# Minibinder variants at the interface with a DUF4232 domain protein

The starting design is a 67-residue minibinder that sets a strand and a helix against its target, a DUF4232 domain-containing protein from Actinomycetes.

Target sequence, possibly a single domain of the protein: MRRRTRATAVAAALSVMLLTGSAMASASPAKPAVRPCTTGNVSFYFGGYSYGLSHRSFDLTLLAHDGITCSLSDTPLITLSSPPDQTDKIPVTVNGRGGTLVLRPDSPLHTTIAYSVPDAPENKAQVNGLQLAMPDGSSRATSFLFPGTTDIYKGGVYITSWTTGIGLGQEEQH

Starting design: MSEEELNKTLKFLLELKSADGKLILIFQFDAPRKHAASSLKTISEAVQAHYKKKGIDLSVKIEELPQ

Computed backbone of the complex, before any changes:
Amino acid sequence: MRRRTRATAVAAALSVMLLTGSAMASASPAKPAVRPCTTGNVSFYFGGYSYGLSHRSFDLTLLAHDGITCSLSDTPLITLSSPPDQTDKIPVTVNGRGGTLVLRPDSPLHTTIAYSVPDAPENKAQVNGLQLAMPDGSSRATSFLFPGTTDIYKGGVYITSWTTGIGLGQEEQH
Amino acid sequence: MSEEELNKTLKFLLELKSADGKLILIFQFDAPRKHAASSLKTISEAVQAHYKKKGIDLSVKIEELPQ
């Protein structure tokens, strides 16, 4: 009985990359999680106005309605609107890091919105409104903070993360 | 009152003045009609309490703004 002898190329490739860890099930978030904040369960307060010669700011405060406890990211979801003839988007810079906060009627949160006055006509951008998005996907827009059209430095606005307390501006410098 | 009317957003101006009538702070805010009274009370009391800790008594004047 003749047996065919084959030259066997030994390809011992043990793939160490067969991950048995593909069964990584992410655990669902623990319940009861605090429900997300909505425009229907939060009131918006604008104040703390500080209008210097070259630097301007105001505070936006959130206050939960009676009996409401809700959660949101520590990063405010703010955008600016402009007149139709301005095509450049106005930057919004947030200094916050992703975390989760709880809003209750006795523990308001605020953000400070800061911007500069334009130093030259070529450095201006026009703003006519502000929109805040809530974590449930609802949003609130307002134009009364920028009556008509307001010129700002084209670098845009800088906002703080949500911070505990009512936004009272800088009158606390005693 | 209908649910739509209760959910309608109202806008307010709050002026906070010292005992001698000096204007100290202005707030502008909005709230659904069904929550407007409690929201006004809550923010007014919180601001008044903050300044009371500093020895300053504030009075609050409230004005509803047009839509």
């Amino acid at each position: 009985m003749r047996r065919r002898t084959r030259a066997t190329a030994v390809a011992a490739a043990l793939s160490v990359m067969l991950l048995t860890g593909s069964a990584m099930a992410s655990a669902s978030p623990a319940k009861p999680a605090v429900r997300p904040c909505t425009t229907g369960n939060v009131s918006f307060y604008f104040g703390g106005y500080s209008y210097g010669l070259s630097h301007r700011s105001f505070d936006l405060t959130l206050l939960a309605h009676d009996g409401i406890t809700c959660s949101l990211s520590d990063t405010p979801l703010i955008t600016l609107s402009s007149p139709p003839d301005q095509t450049d988007k106005i930057p919004v810079t947030v200094n916050g890091r992703g975390g989760t906060l709880v809003l209750r009627p006795d523990s308001p949160l605020h953000t400070t919105i800061a911007y500069s006055v334009p130093d030259a006509p070529e450095n201006k951008a026009q703003v006519n409104g502000l929109q805040l998005a809530m974590p449930d996907g609802s949003s609130r827009a307002t134009s009364f903070l920028f009556p008509g059209t307001t010129d700002i430095y084209k670098g845009g606005v800088y906002i703080t993360s949500w911070t505990t307390g009512i936004g009272l501006g800088q009158e606390e410098q005693h | 009152m209908s649910e739509e009317e209760l959910n309608k957003t109202l806008k307010f101006l709050l002026e906070l003045k010292s005992a001698d009538g000096k204007l100290i702070l202005i707030f502008q805010f909005d709230a659904p009609r069904k929550h407007a009274a409690s929201s006004l009370k809550t923010i007014s009391e919180a601001v008044q309490a903050h300044y009371k800790k500093k020895g300053i008594d504030l009075s609050v004047k409230i004005e509803e703004l047009p839509q």

All structures and binding effects here are computed, not measured, and may be mistaken.

The binder's strand 2 pairs with a target strand, its Q28 and D30 forming backbone hydrogen bonds with target F46 and F44. Binder helix 2 covers a largely hydrophobic surface made of target Y45, L63, I166 and L168, and ends in polar contacts with target E171 and E172. Each round makes one swap in the parent sequence, the best binder so far, and is judged against it.

## The binder's strands and the surface around target Y45

The first swap, L25R in strand 2, is predicted to impair binding. The leucine lies just within reach of target L168 and E171. Arginine could in principle pair with that glutamate, but the variant cannot be placed reliably on the target, so the cause remains unclear.

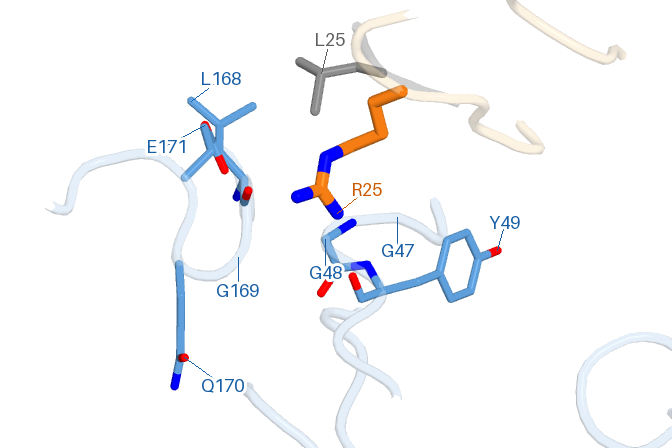
L25R laid onto the parent's pose near target Y49, L168 and E171, with the old side chain gray, the new one orange and target residues blue. Throughout, dashed lines are the polar contacts of just the one model drawn; only those that persist from model to model count as bonds in the text.

In round 2, I43F in helix 2 comes out ahead in the prediction and joins the parent sequence. Isoleucine rests against target Y45 and I166; phenylalanine keeps both and also reaches T61 and L63, suggesting that the larger ring fills this hydrophobic patch more completely. Binder S39 and L40 gain hydrogen bonds to target Y45, while binder F27 loses contact with target L168 and binder H35 loses its hydrogen bond to target H65.

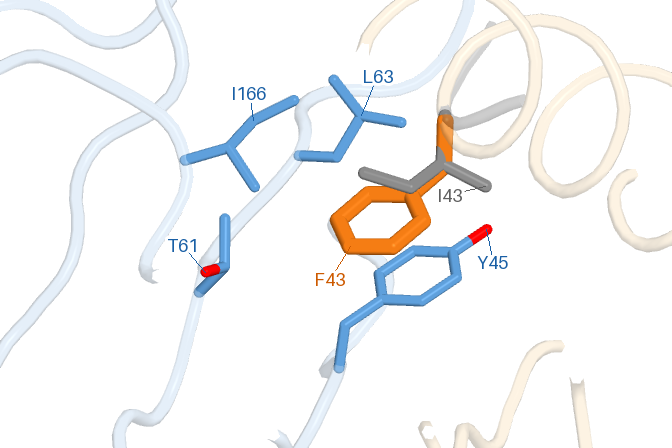
I43F with target Y45, T61, L63 and I166.

L14D, in strand 1, falls far behind in the prediction. The leucine only grazes target Y45, and the variant has no dependable modelled position. Aspartate forms strands poorly and is costly to bury, so it may disturb the binder's fold or the nonpolar surroundings of the interface.

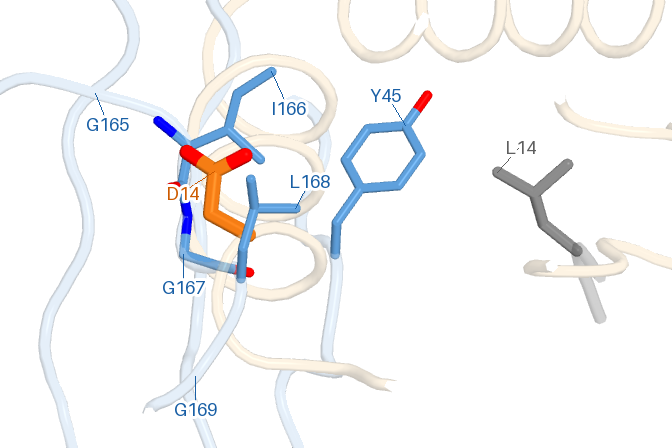
L14D laid onto the parent's pose, with target Y45, I166 and L168.

Round 4 tries A31L in strand 2, which is predicted to impair binding severely. Alanine makes marginal contact with target S43 and R140, and no trustworthy arrangement emerges for the leucine variant. The site adjoins the backbone pairing at binder D30, where a bulkier side chain may push the strands apart.

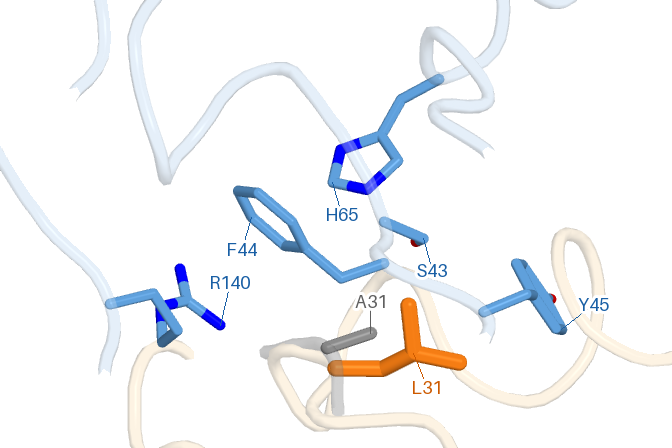
A31L laid onto the parent's pose, with target S43, Y45, H65 and R140.

## The middle of helix 2 and strand 2

With T42Y in helix 2, the design comes out behind in the prediction. Both side chains lie against target L63. Tyrosine adds a hydrogen bond to the backbone of target P105, and binder K11 gains contact with target F144. These added contacts do not explain the setback, and threonine stays.

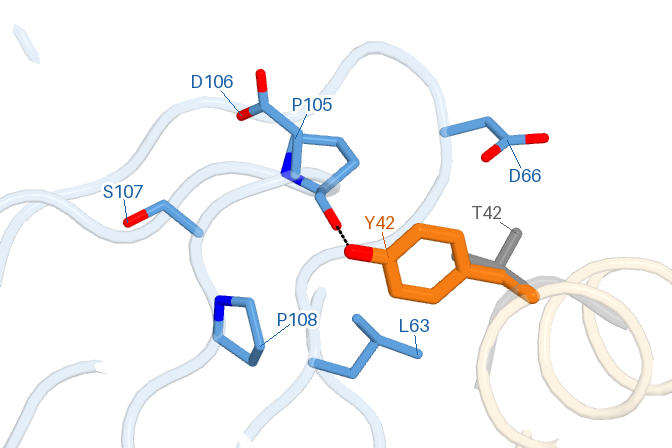
T42Y with target L63, D66, P105 and P108.

A46M, one helical turn farther on, is predicted to improve binding. Where alanine scarcely reaches target I166, methionine settles against target L63, D106, P108 and I166. Its long, flexible, nonpolar side chain probably fills space left open between the helix and the target's loops. The parent sequence now carries I43F and A46M.

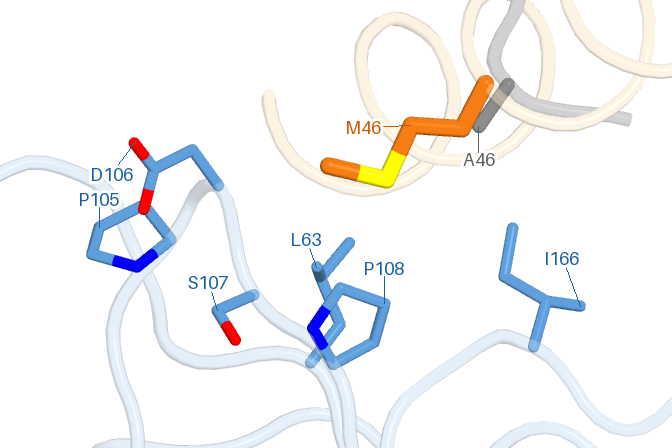
A46M with target L63, D106, P108 and I166.

In round 7, F29A in strand 2 comes out far ahead in the prediction. Alanine still contacts target Y45, as phenylalanine does, and binder L40 now nestles against that tyrosine too, although binder D30 loses its salt bridge to target R140. One reading is that the bulky ring crowds the tyrosine, and removing it lets strand and helix close around it. F29A is carried forward with I43F and A46M.

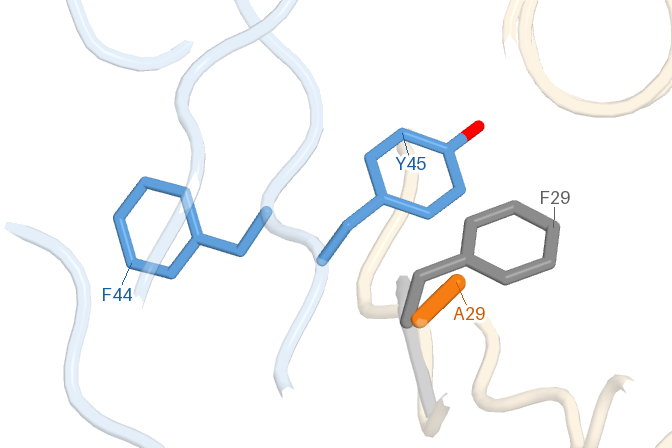
F29A with target F44 and Y45.

## The ends of helix 2 and the preceding loop

K54V, at the far end of helix 2, leaves predicted binding about the same. The lysine forms a salt bridge with target E172 in the starting design but only brushes it in the current parent. Valine makes no lasting target contact, so little seems to be lost, and the parent sequence stands.

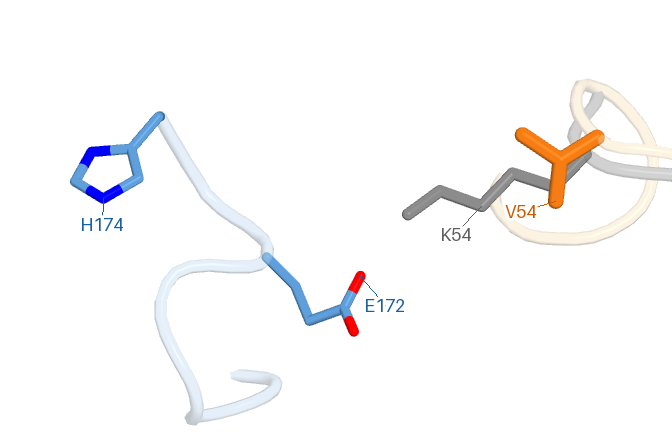
K54V with target E172 and H174.

Nearby in the helix, Y51G comes out level in the prediction and is not kept. Tyrosine has only a glancing contact with target L168, and glycine has none that persists. Although glycine generally destabilizes helices, no clear cost appears at this peripheral site.

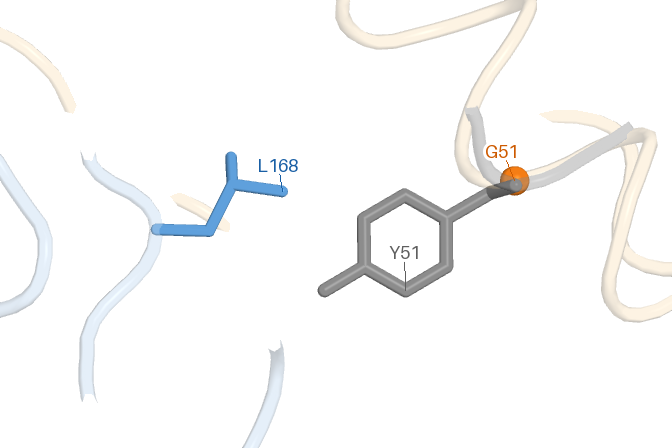
Y51G with target L168.

Round 10 places H35S in the loop before helix 2, with no appreciable change in predicted binding. Serine preserves the histidine's contact with target H65 and adds a hydrogen bond to it, while binder P32 gains contact with target G40. A hydrogen bond at the rim competes with water, which may limit its worth. Histidine remains.

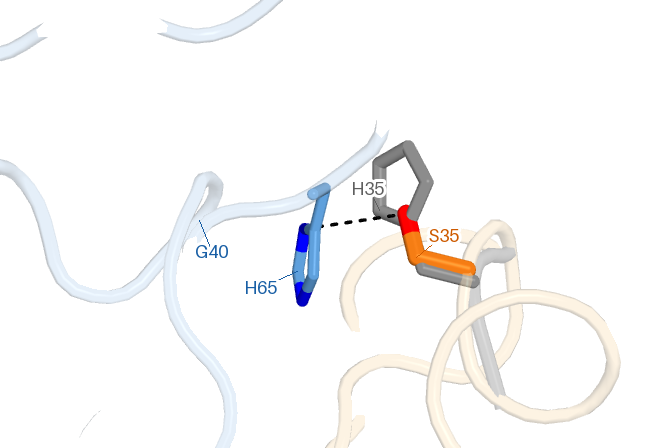
H35S with target G40 and H65.

S38N, early in helix 2, is also neutral in the prediction and is set aside. Serine lies at the limit of contact with target D66, whereas the longer asparagine forms a hydrogen bond with it. This bond, too, may merely replace one with water.

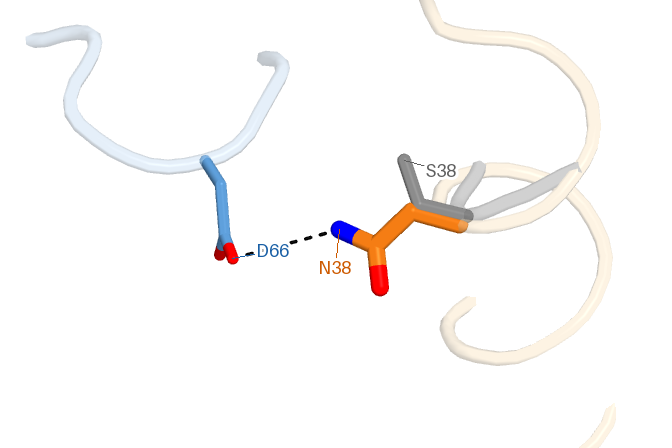
S38N with target D66.

Predicted binding holds steady with H50N, late in helix 2. Asparagine leans on target L168 just as histidine does, so the ring appears dispensable. Binder F43 loses its contact with target L63, and the swap is not adopted.

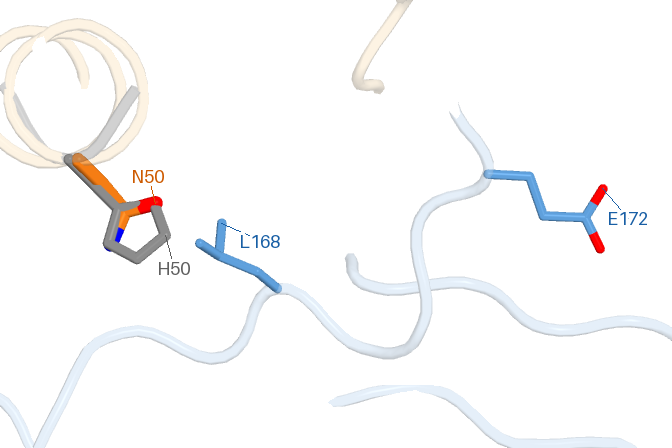
H50N with target L168 and E172.

## Positions facing target Y45 to Y49

In round 13, I26P in strand 2 roughly ties with the parent sequence in the prediction. Isoleucine skims target F46, G47 and Y49; proline sits more firmly against Y49, while binder F43 loses touch with target L63. Proline lacks a backbone NH and often disrupts strands, but may be tolerated because the pairing with the target runs through binder Q28 and D30. Isoleucine is retained.

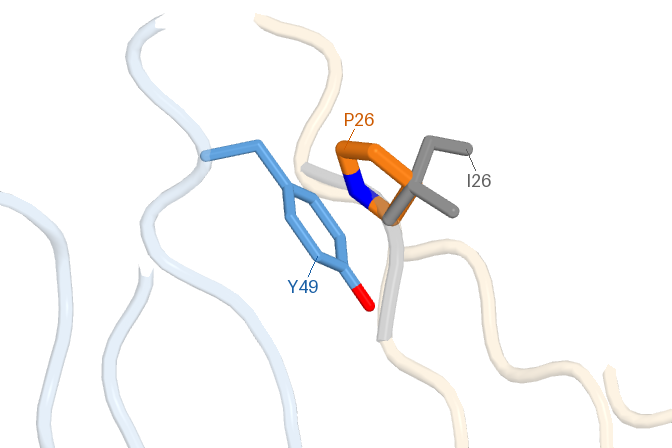
I26P with target Y49.

The next position takes F27S, which makes little difference to predicted binding. The ring's contacts with target G47 and L168 give way to a hydrogen bond from serine to the backbone of target F46. Binder K54 gains a salt bridge with target E171, and binder F43 loses contact with target T61 and L63. Gains and losses may cancel, and the parent sequence is unchanged.

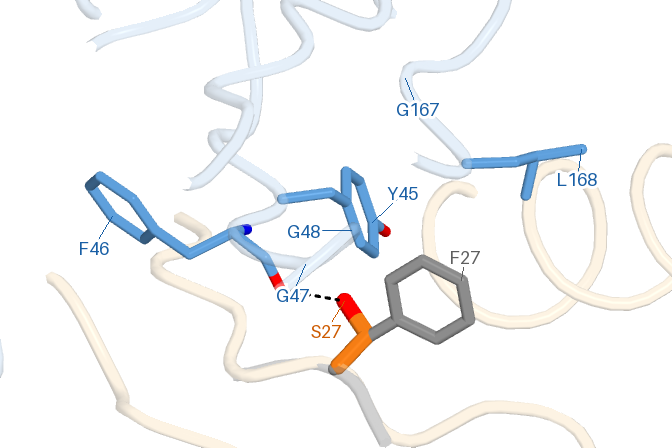
F27S with target Y45, F46, G47 and L168.

L40M in helix 2 comes out even in the prediction and is not carried forward. Methionine, like leucine, lies against target Y45 and keeps the backbone hydrogen bond to it, though binder F43 again loses contact with target L63. Either nonpolar side chain seems to serve here.

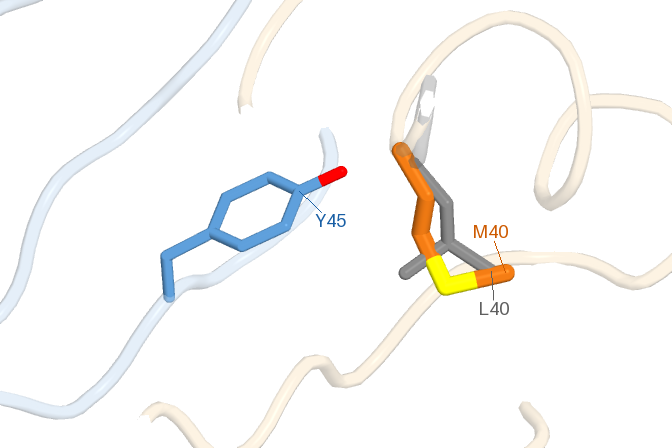
L40M with target Y45.

## The interface as a whole

The best design of the series combines F29A, I43F and A46M. It comes out far ahead of the starting design in the prediction, and its interface is modelled with confidence.

Final design: MSEEELNKTLKFLLELKSADGKLILIFQADAPRKHAASSLKTFSEMVQAHYKKKGIDLSVKIEELPQ

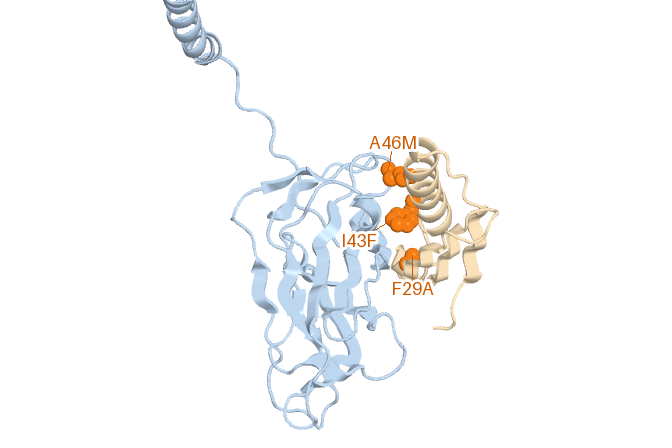
The whole final complex, with the target pale blue, the binder pale orange and the side chains that differ from the start as orange spheres.

The predictions favor a binder that pairs its backbone with target F44 and F46 through positions 30 and 28, and surrounds target Y45 with a small side chain at 29, a hydrogen-bonding serine at 39 and leucine or methionine at 40. In mid-helix they favor larger hydrophobic residues: an aromatic ring at 43 over target Y45, T61, L63 and I166, and methionine at 46 reaching toward target P108.

Binder positions 26, 27, 35, 38, 50, 51 and 54 each tolerate the one swap tried, and new hydrogen bonds among them bring no clear predicted gain. The changes to avoid are charged replacements for the binder's strand leucines, as in L14D and L25R, and added bulk at 31 or 42, where the predictions prefer alanine to leucine and threonine to tyrosine.